The target is a nucleotidyltransferase domain-containing protein from Actinomycetota.

Target sequence: MGSLPVTELRDLLTAHRAAVLDLLARRGAVNPRVFGSVARGDADTASDIDLLIELPGVRPGAELMAVLALAHELSELLGVKVDVVTNRLLRGGLSRAVQDDATPL

Starting antibody Fv, numbered sequentially along each chain: VH: QVQLQQSGAELSKPGASVKMSCKASGYTFTDYSMHWIKQRPGQGLEWIGYIRPYTGFTEYNQNFKDKATLTADKSSSTAYMELSSLTSEDSAVYYCARSYMGLDYWGQGTTLTVSS VL: DIQLTQSPSSLAVSAGDNVTMSCKSSQSLLYKTYGVNELAWYQQKPGQSPKLLIYWASIRASGVPDRFTGSGSGTDFTLTISRVQVEDLAIYYCHQFDRPYTFGGGTKLEIK

Predicted starting complex, target first:
Amino acid sequence: MGSLPVTELRDLLTAHRAAVLDLLARRGAVNPRVFGSVARGDADTASDIDLLIELPGVRPGAELMAVLALAHELSELLGVKVDVVTNRLLRGGLSRAVQDDATPL
Amino acid sequence: QVQLQQSGAELSKPGASVKMSCKASGYTFTDYSMHWIKQRPGQGLEWIGYIRPYTGFTEYNQNFKDKATLTADKSSSTAYMELSSLTSEDSAVYYCARSYMGLDYWGQGTTLTVSS
Amino acid sequence: DIQLTQSPSSLAVSAGDNVTMSCKSSQSLLYKTYGVNELAWYQQKPGQSPKLLIYWASIRASGVPDRFTGSGSGTDFTLTISRVQVEDLAIYYCHQFDRPYTFGGGTKLEIK
């Protein structure tokens, strides 16, 4: 799989933004935000794209499967690894680091 | 019901090309990746690649990047695979399979025979 | 690339036996965020297309009998079939979906 510098990973998201948002909407996901190394600008070629979303219409017992499906689908859509999280599934609530560096998609 | 209907058996000569199809029904074609898998007689499964029909994005197993070309026609809900420069090593059953949580639905397979 | 090694390559058992087969990965398949593993199991009966049995290493696909159990984590995975039935005659493949995707070589199950 090709290596991408941090600016190319952010550019990849921008180039596919409409497709990403459409996929998220069809799965009932809202308020997508990028965080982690891509959001901070320190991603390397092995970095994942980290995406924080909300799934308001999904029962708590079904949320894990929905997130895992989205992570897989987004990874295939973008050709790079995408990690997807929600506030409900984060242990102990949203960490300060995620809060500090999350930016709207 | 989700169904993947593949095109019929092919008999080809070395050096030719062949294009086979996989028509999807029972779900929204553009929502899921379509994978292609090779199985030579008496052998295991070998991943060829996938296409995401919504965008046309493809990813190939390195061993197939000069052999296989994956395309999709959104209007007919049909994925295609073209195999080029055929040799006897390309004789196999070829499957299409939808990806969601694993490869959850598979076509019936298309048998390709390349005879010299 | 991630290599999957299945063992044994074949085995023969009597109906009613319990069987266990192995899939070992050259790299961890653990998706650490949620503690799930990116591994699936497929059944291919003679003359048929493969059929998804297990995804995320341990979750049965719809319609799969509960005598099929997937387990393991990281690099070592197991498919167990309890009270094997005659219709379980098949080749069983593991498959990983942390790109690029790969299949194991298969385990052939025969019923005596």
């Amino acid at each position: 799989m090709g290596s991408l510098p941090v600016t190319e990973l952010r550019d990849l998201l921008t180039a596919h933004r409409a497709a990403v948002l459409d996929l998220l909407a069809r799965r009932g996901a809202v308020n997508p935000r990028v965080f982690g190394s891509v959001a901070r600008g320190d991603a390397d070629t092995a970095s994942d794209i980290d995406l924080l979303i909300e799934l308001p219409g999904v029962r708590p017992g079904a949320e894990l499967m929905a997130v895992l499906a989205l992570a897989h689908e987004l990874s295939e859509l973008l050709g790079v690894k995408v990690d997807v999280v929600t506030n409900r599934l984060l242990r102990g609530g949203l960490s300060r680091a995620v809060q500090d560096d999350a930016t709207p998609l | 019901q989700v169904q993947l209907q593949q095109s019929g058996a092919e008999l080809s000569k070395p050096g030719a090309s062949v294009k086979m199809s996989c028509k999807a029904s029972g779900y929204t074609f553009t929502d899921y990746s379509m994978h292609w898998i090779k199985q030579r007689p008496g052998q295991g499964l070998e991943w060829i690649g996938y296409i995401r029909p919504y965008t046309g994005f493809t990813e190939y197993n390195q061993n197939f990047k000069d052999k296989a070309t994956l395309t999709a026609d959104k209007s007919s809900s049909t994925a295609y695979m073209e195999l080029s420069s055929l040799t006897s090593e390309d004789s196999a059953v070829y499957y299409c399979a939808r990806s969601y949580m694993g490869l959850d639905y598979w076509g019936q397979g298309t048998t390709l025979t390349v005879s010299s | 690339d991630i290599q999957l090694t299945q063992s044994p390559s074949s085995l023969a058992v009597s109906a009613g036996d319990n069987v266990t087969m192995s899939c070992k990965s050259s790299q961890s398949l653990l998706y650490k965020t949620y503690g799930v593993n990116e591994l699936a199991w497929y059944q291919q009966k003679p003359g048929q297309s493969p059929k998804l049995l297990i995804y995320w290493a341990s979750i049965r696909a719809s319609g799969v009998p509960d005598r099929f159990t997937g387990s393991g984590s990281g690099t070592d995975f197991t498919l167990t079939i309890s009270r094997v039935q005659v219709e379980d005659l098949a080749i069983y493949y593991c498959h990983q979906f942390d790109r690029p995707y790969t299949f194991g070589g298969g385990t052939k199950l025969e019923i005596k």

All structures and binding outcomes here are computed predictions, untested by experiment.

## Round 1: Serine and tyrosine

Should heavy-chain serine 33 to threonine, with light-chain tyrosine 34 to glutamate, be considered a gain-of-binding variant?

Prediction: No, it loses much of its binding.

Ser33 originally hydrogen-bonds to the target's Glu76, while Tyr34 lies against target Leu64, Val67, Leu68 and Leu89. The variant cannot be placed reliably. A charge probably suits that hydrophobic patch poorly, but either mutation could be responsible.

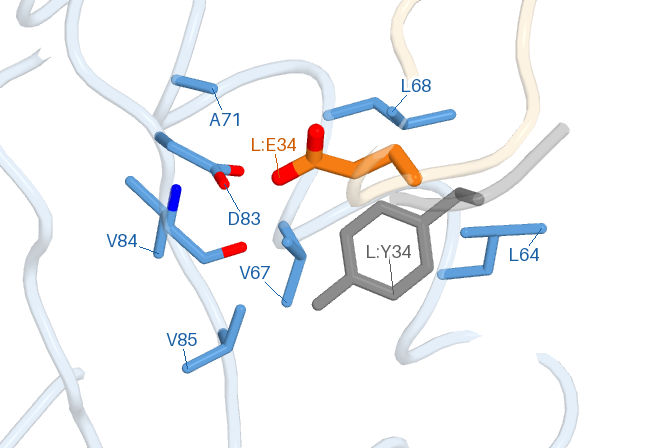
Light-chain tyrosine 34 to glutamate, overlaid on the earlier pose near target Leu64, Val67 and Leu68, with the old side chain gray, the new orange and target residues blue. Each close-up shows one of several predicted models, with close polar atoms joined by dashes; some don't hold up in repeat predictions, and the text doesn't count them.

## Round 2: A hydroxyl

Would heavy-chain serine 33 to alanine strengthen the binder's grip?

Prediction: No, it weakens the grip greatly.

Alanine lacks the hydroxyl that bonds to target Glu76, and no dependable binding arrangement emerges. In this design, that bond appears important.

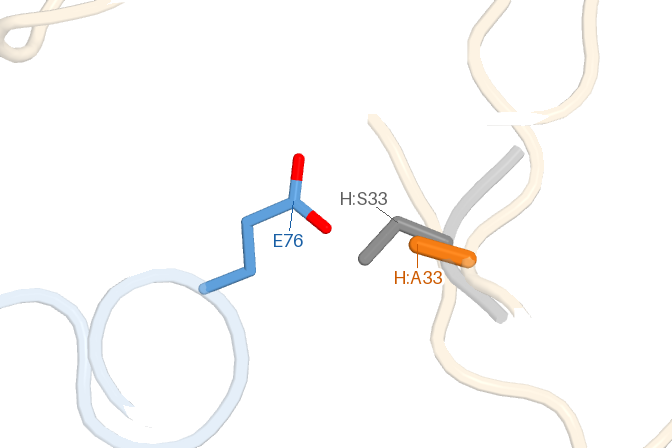
Heavy-chain serine 33 to alanine, beside target Glu76.

## Round 3: Aspartate in CDR-H1

Does heavy-chain aspartate 31 to tryptophan retain, exceed or fall short of the binding of the best design so far?

Prediction: It falls far short.

Asp31 forms a salt bridge with target Arg26. Tryptophan offers bulk without a complementary charge, which may explain why the complex becomes uncertain.

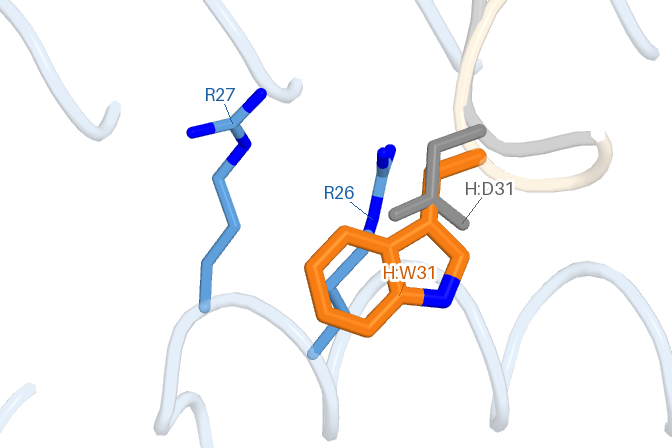
Heavy-chain aspartate 31 to tryptophan, with target Arg26 and Arg27.

## Round 4: Two heavy-chain loops

Following heavy-chain serine 33 to alanine and arginine 52 to asparagine, how does the binder compare with the best design so far?

Prediction: It binds better.

Arg52 holds a positive charge near the target's positive Arg26. Asn52 removes that likely repulsion, keeps contact with target Leu77 and hydrogen-bonds to the backbone of Glu76, against which Ala33 now rests. Heavy-chain Thr55 also gains a bond to Leu77's backbone. Since Ala33 alone fares badly, Asn52 makes the difference. Both mutations carry forward.

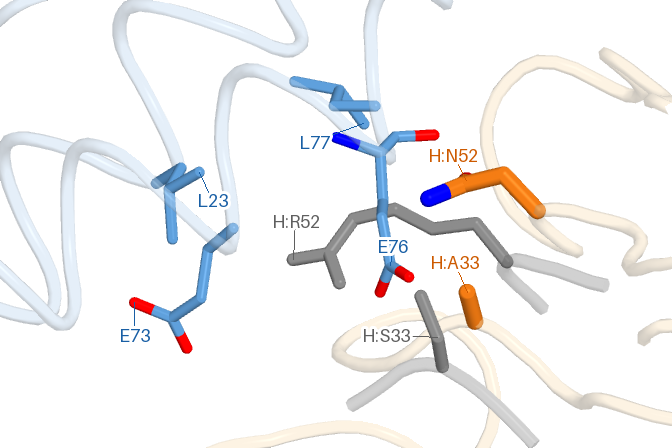
Heavy-chain arginine 52 to asparagine and serine 33 to alanine, with target Leu23, Glu73, Glu76 and Leu77.

## Round 5: Aspartate and serine

Would ordering heavy-chain aspartate 31 to phenylalanine plus serine 99 to alanine give us a better binder?

Prediction: No, a much worse one.

The pair removes Asp31's salt bridge to target Arg26 and the hydroxyl through which Ser99 bonds to target His72 and Glu76. No trustworthy pose results, and the two effects cannot be separated.

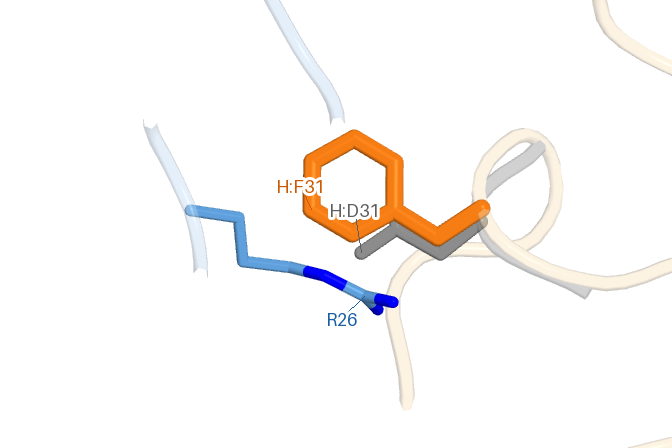
Heavy-chain aspartate 31 to phenylalanine, beside target Arg26.

## Round 6: Glutamate in CDR-L1

Does light-chain glutamate 38 to tyrosine bind the target more tightly than the best design so far?

Prediction: Yes, it binds more tightly.

Glu38's original salt bridge to target Lys81 has already faded to a glancing contact, and tyrosine makes no more of it. Elsewhere, light-chain Tyr31 trades contacts with target Lys81 and Val82 for a bond to Val84's backbone, while heavy-chain Phe57 and Tyr100 reach target Met1 and Arg27. The benefit may therefore be indirect. Tyr38 carries forward.

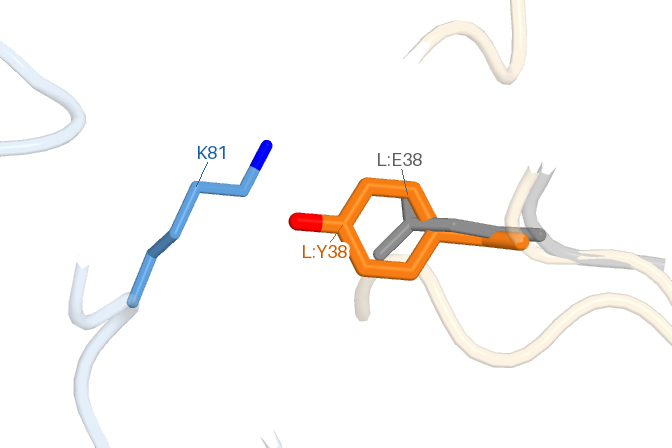
Light-chain glutamate 38 to tyrosine, near target Lys81.

## Round 7: Position 33 again

Is heavy-chain alanine 33 to serine a gain-of-binding variant?

Prediction: No, binding is neutral.

Serine restores its hydrogen bond to target Glu76, but heavy-chain Asn52 loses its bond to that residue's backbone. The hydroxyl that seems important alongside Arg52 looks optional alongside Asn52. Ala33 stays.

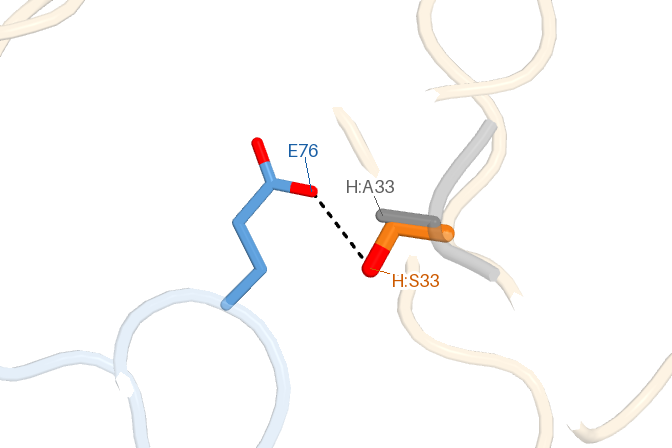
Heavy-chain alanine 33 to serine, beside target Glu76.

## Round 8: Histidine in CDR-H1

Would heavy-chain histidine 35 to lysine strengthen the hold on the target?

Prediction: No, it weakens the hold.

A hydrogen bond to target Glu76 becomes a salt bridge, yet heavy-chain Thr55, Phe57 and Tyr100 each lose a contact. The longer, flexible lysine may shift the fit, costing more than the charge pair returns.

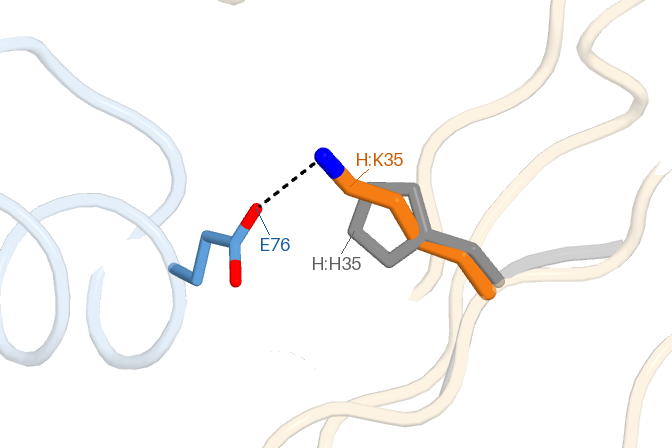
Heavy-chain histidine 35 to lysine, beside target Glu76.

## Round 9: Two rings in CDR-L3

Does light-chain phenylalanine 97 to leucine, with tyrosine 101 to aspartate, retain, exceed or fall short of the current binding?

Prediction: It falls far short.

Leu97 meets target His72 more fully than phenylalanine does, but Asp101 loses tyrosine's bond to target Glu76. Light-chain bonds to target Asp83 and Ser75 also go. A short, negative side chain near Glu76 is the likelier cause, though it is not tested alone.

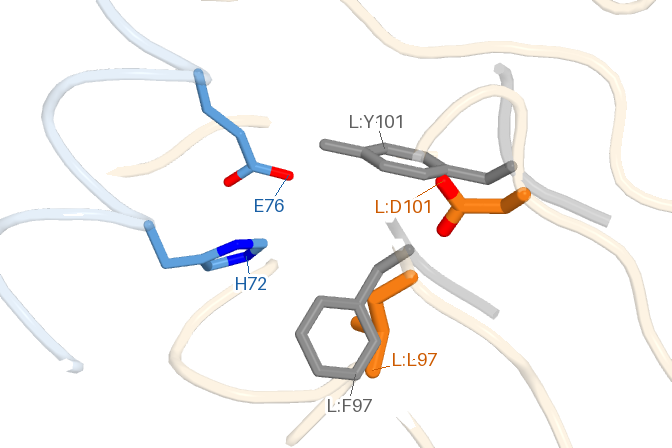
Light-chain phenylalanine 97 to leucine and tyrosine 101 to aspartate, with target His72 and Glu76.

## Round 10: One change per chain

After heavy-chain serine 99 to tyrosine and light-chain tyrosine 38 to glutamine, how does binding compare?

Prediction: It is far worse.

The variant's placement is unresolved. A large ring may not fit where Ser99 bonds to target His72 and Glu76, but giving up Tyr38, near target Lys81, could also contribute.

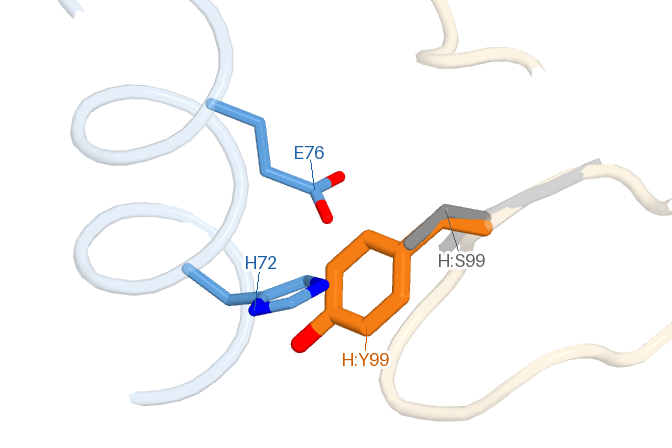
Heavy-chain serine 99 to tyrosine, overlaid on the earlier pose with target His72 and Glu76.

## Round 11: Tyrosine in CDR-H1

Would ordering heavy-chain tyrosine 32 to aspartate give us a better binder?

Prediction: No, a far worse one.

Tyr32 only grazes target Arg27 and Glu73, yet the variant has no convincing pose. Such light contacts do not explain the loss. Perhaps the ring supports its loop, or Glu73 repels aspartate.

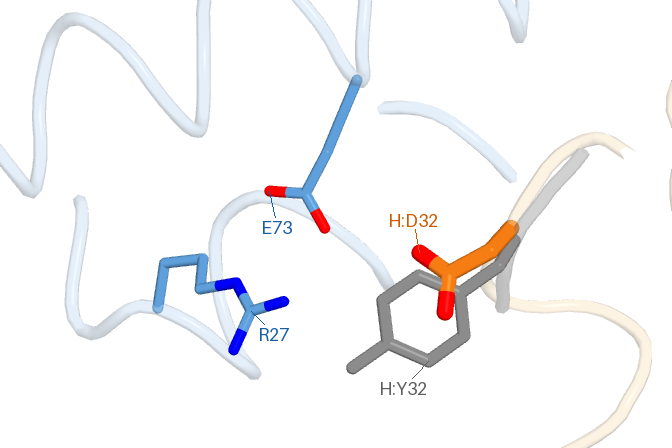
Heavy-chain tyrosine 32 to aspartate, overlaid on the earlier pose with target Arg27 and Glu73.

## Round 12: Two tyrosines

Does heavy-chain tyrosine 54 to isoleucine, with light-chain tyrosine 34 to leucine, bind more tightly?

Prediction: No, binding is essentially unchanged.

Ile54 loses a hydrogen bond to target Asp22 and only brushes Ala19 and Leu77. Leu34 loses the bond to target Val84's backbone but still covers Leu64, Val67, Leu68 and Leu89. Hydrophobic coverage thus seems to matter more there than the hydroxyl. Both tyrosines stay.

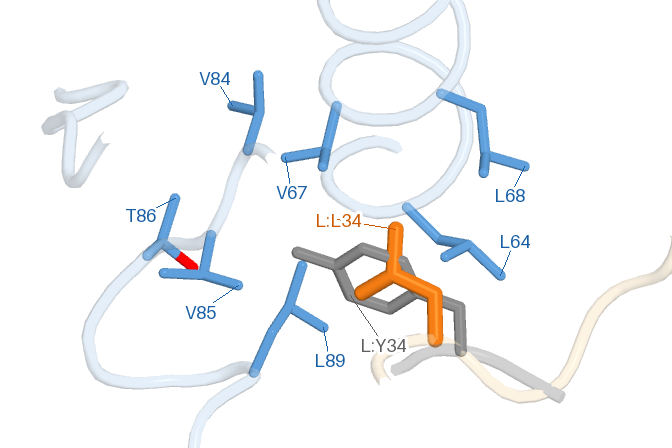
Light-chain tyrosine 34 to leucine, among target Leu64, Val67, Leu68, Val84 and Leu89.

## Round 13: Phenylalanine in CDR-L3

Should light-chain phenylalanine 97 to tyrosine count as a gain of binding?

Prediction: No, it is neutral.

Either ring just skims target His72, and the added hydroxyl finds no partner on the target. Heavy-chain contacts with target Leu77 and Arg27 lapse without evident cost. Phe97 stays.

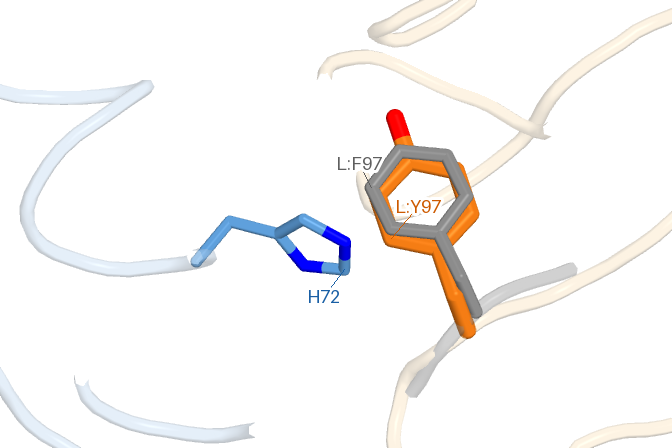
Light-chain phenylalanine 97 to tyrosine, near target His72.

## Round 14: Tyrosine in CDR-H3

Would heavy-chain tyrosine 100 to leucine strengthen the grip?

Prediction: No, binding stays roughly where it is.

Tyr100 lies against target Arg27, Ala69 and Glu73, and its backbone bonds to His72. Leucine makes only faint contacts, but heavy-chain Tyr32 settles against Glu73 and light-chain Tyr34 against target Val84, possibly compensating. Tyr100 stays.

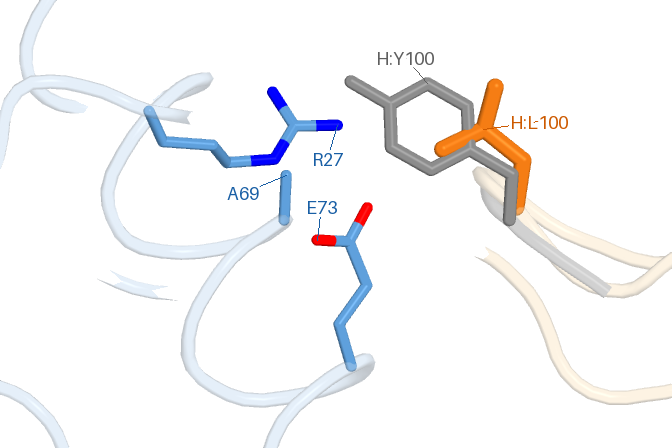
Heavy-chain tyrosine 100 to leucine, with target Arg27, Ala69 and Glu73.

## Round 15: Loop and framework

Does heavy-chain serine 99 to arginine, with light-chain tyrosine 55 to phenylalanine, retain, exceed or fall short of the current binding?

Prediction: It falls far short.

Framework Tyr55 has only a marginal contact with target Met65, whereas Ser99 bonds to target His72 and Glu76. As with alanine and tyrosine at 99, no reliable complex emerges. That suggests a need for a small hydrogen-bonding residue, although each replacement comes with a second mutation.

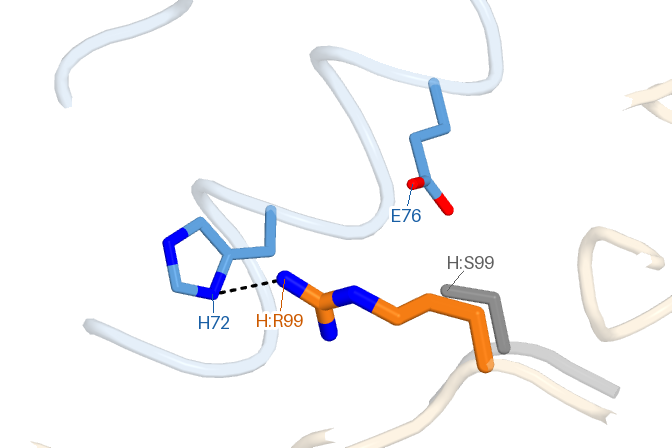
Heavy-chain serine 99 to arginine, with target His72 and Glu76.

## Round 16: Two leucines

Following heavy-chain glutamate 59 to leucine and light-chain tryptophan 56 to leucine, how does the binder compare?

Prediction: It binds much worse.

Neither residue at heavy-chain 59 engages the target consistently. Trp56 covers target Leu68, while Leu56 meets Met65 instead, and light-chain Ile59 loses its own Met65 contact. Losing the broad ring is a plausible cause, but an indirect effect from the heavy chain remains possible.

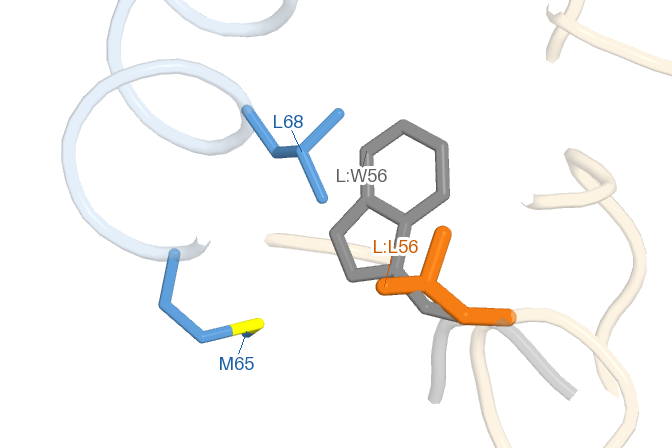
Light-chain tryptophan 56 to leucine, with target Met65 and Leu68.

## Round 17: Position 38 again

Would ordering light-chain tyrosine 38 to isoleucine give us a better binder?

Prediction: No, a much worse one.

The slight contact with target Lys81 disappears, and light-chain Tyr31 loses both its hydrogen bond and its packing with target Asp83. Tyr38 may help position its loop in a way that branched isoleucine cannot.

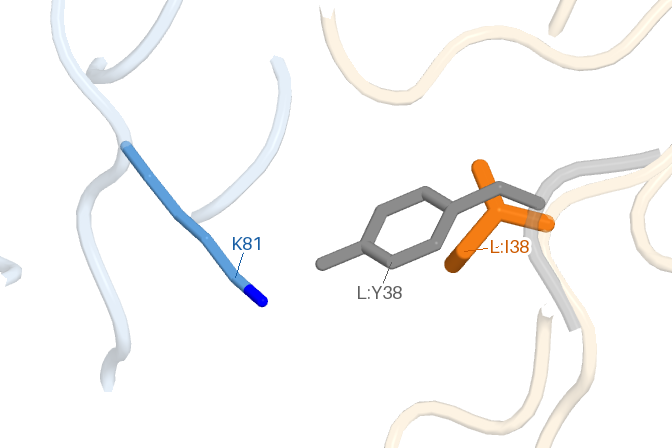
Light-chain tyrosine 38 to isoleucine, near target Lys81.

## The design and its target

The best design overall comes from round 6, combining heavy-chain serine 33 to alanine and arginine 52 to asparagine with light-chain glutamate 38 to tyrosine. It is predicted to bind far better than the start, with a confidently modelled interface.

Final sequence: VH: QVQLQQSGAELSKPGASVKMSCKASGYTFTDYAMHWIKQRPGQGLEWIGYINPYTGFTEYNQNFKDKATLTADKSSSTAYMELSSLTSEDSAVYYCARSYMGLDYWGQGTTLTVSS VL: DIQLTQSPSSLAVSAGDNVTMSCKSSQSLLYKTYGVNYLAWYQQKPGQSPKLLIYWASIRASGVPDRFTGSGSGTDFTLTISRVQVEDLAIYYCHQFDRPYTFGGGTKLEIK

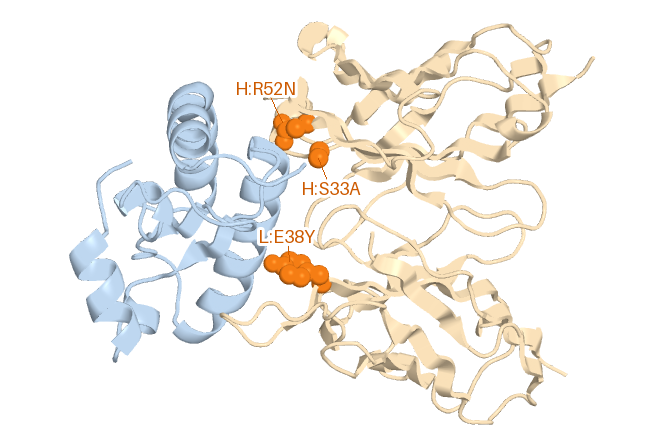
The final complex, with the target pale blue, the binder pale orange and side chains that differ from the start as orange spheres.

Around target Glu76, the predictions favor neutral hydrogen-bonding partners: heavy-chain His35, Asn52 and Ser99, and light-chain Tyr101. With Asn52 present, heavy-chain 33 can be alanine or serine. Near target Arg26, they favor the negative heavy-chain Asp31 and an uncharged residue at 52.

On the hydrophobic patch around target Leu68, they favor keeping light-chain Trp56 and a large hydrophobic side chain at 34. Light-chain Tyr31 bonds to target Asp83 and Val84, and light-chain Tyr38 and heavy-chain Tyr32 appear valuable despite little direct contact. Heavy-chain 54 and 100 and light-chain 97 tolerate the replacements that keep them hydrophobic or aromatic in rounds 12 to 14.

The predictions argue against an aromatic at heavy-chain 31, aspartate at heavy-chain 32, lysine at heavy-chain 35 and isoleucine at light-chain 38. Less certainly, since the evidence comes from paired mutations, they discourage replacing heavy-chain Ser99 or putting a negative charge at light-chain 34 or 101.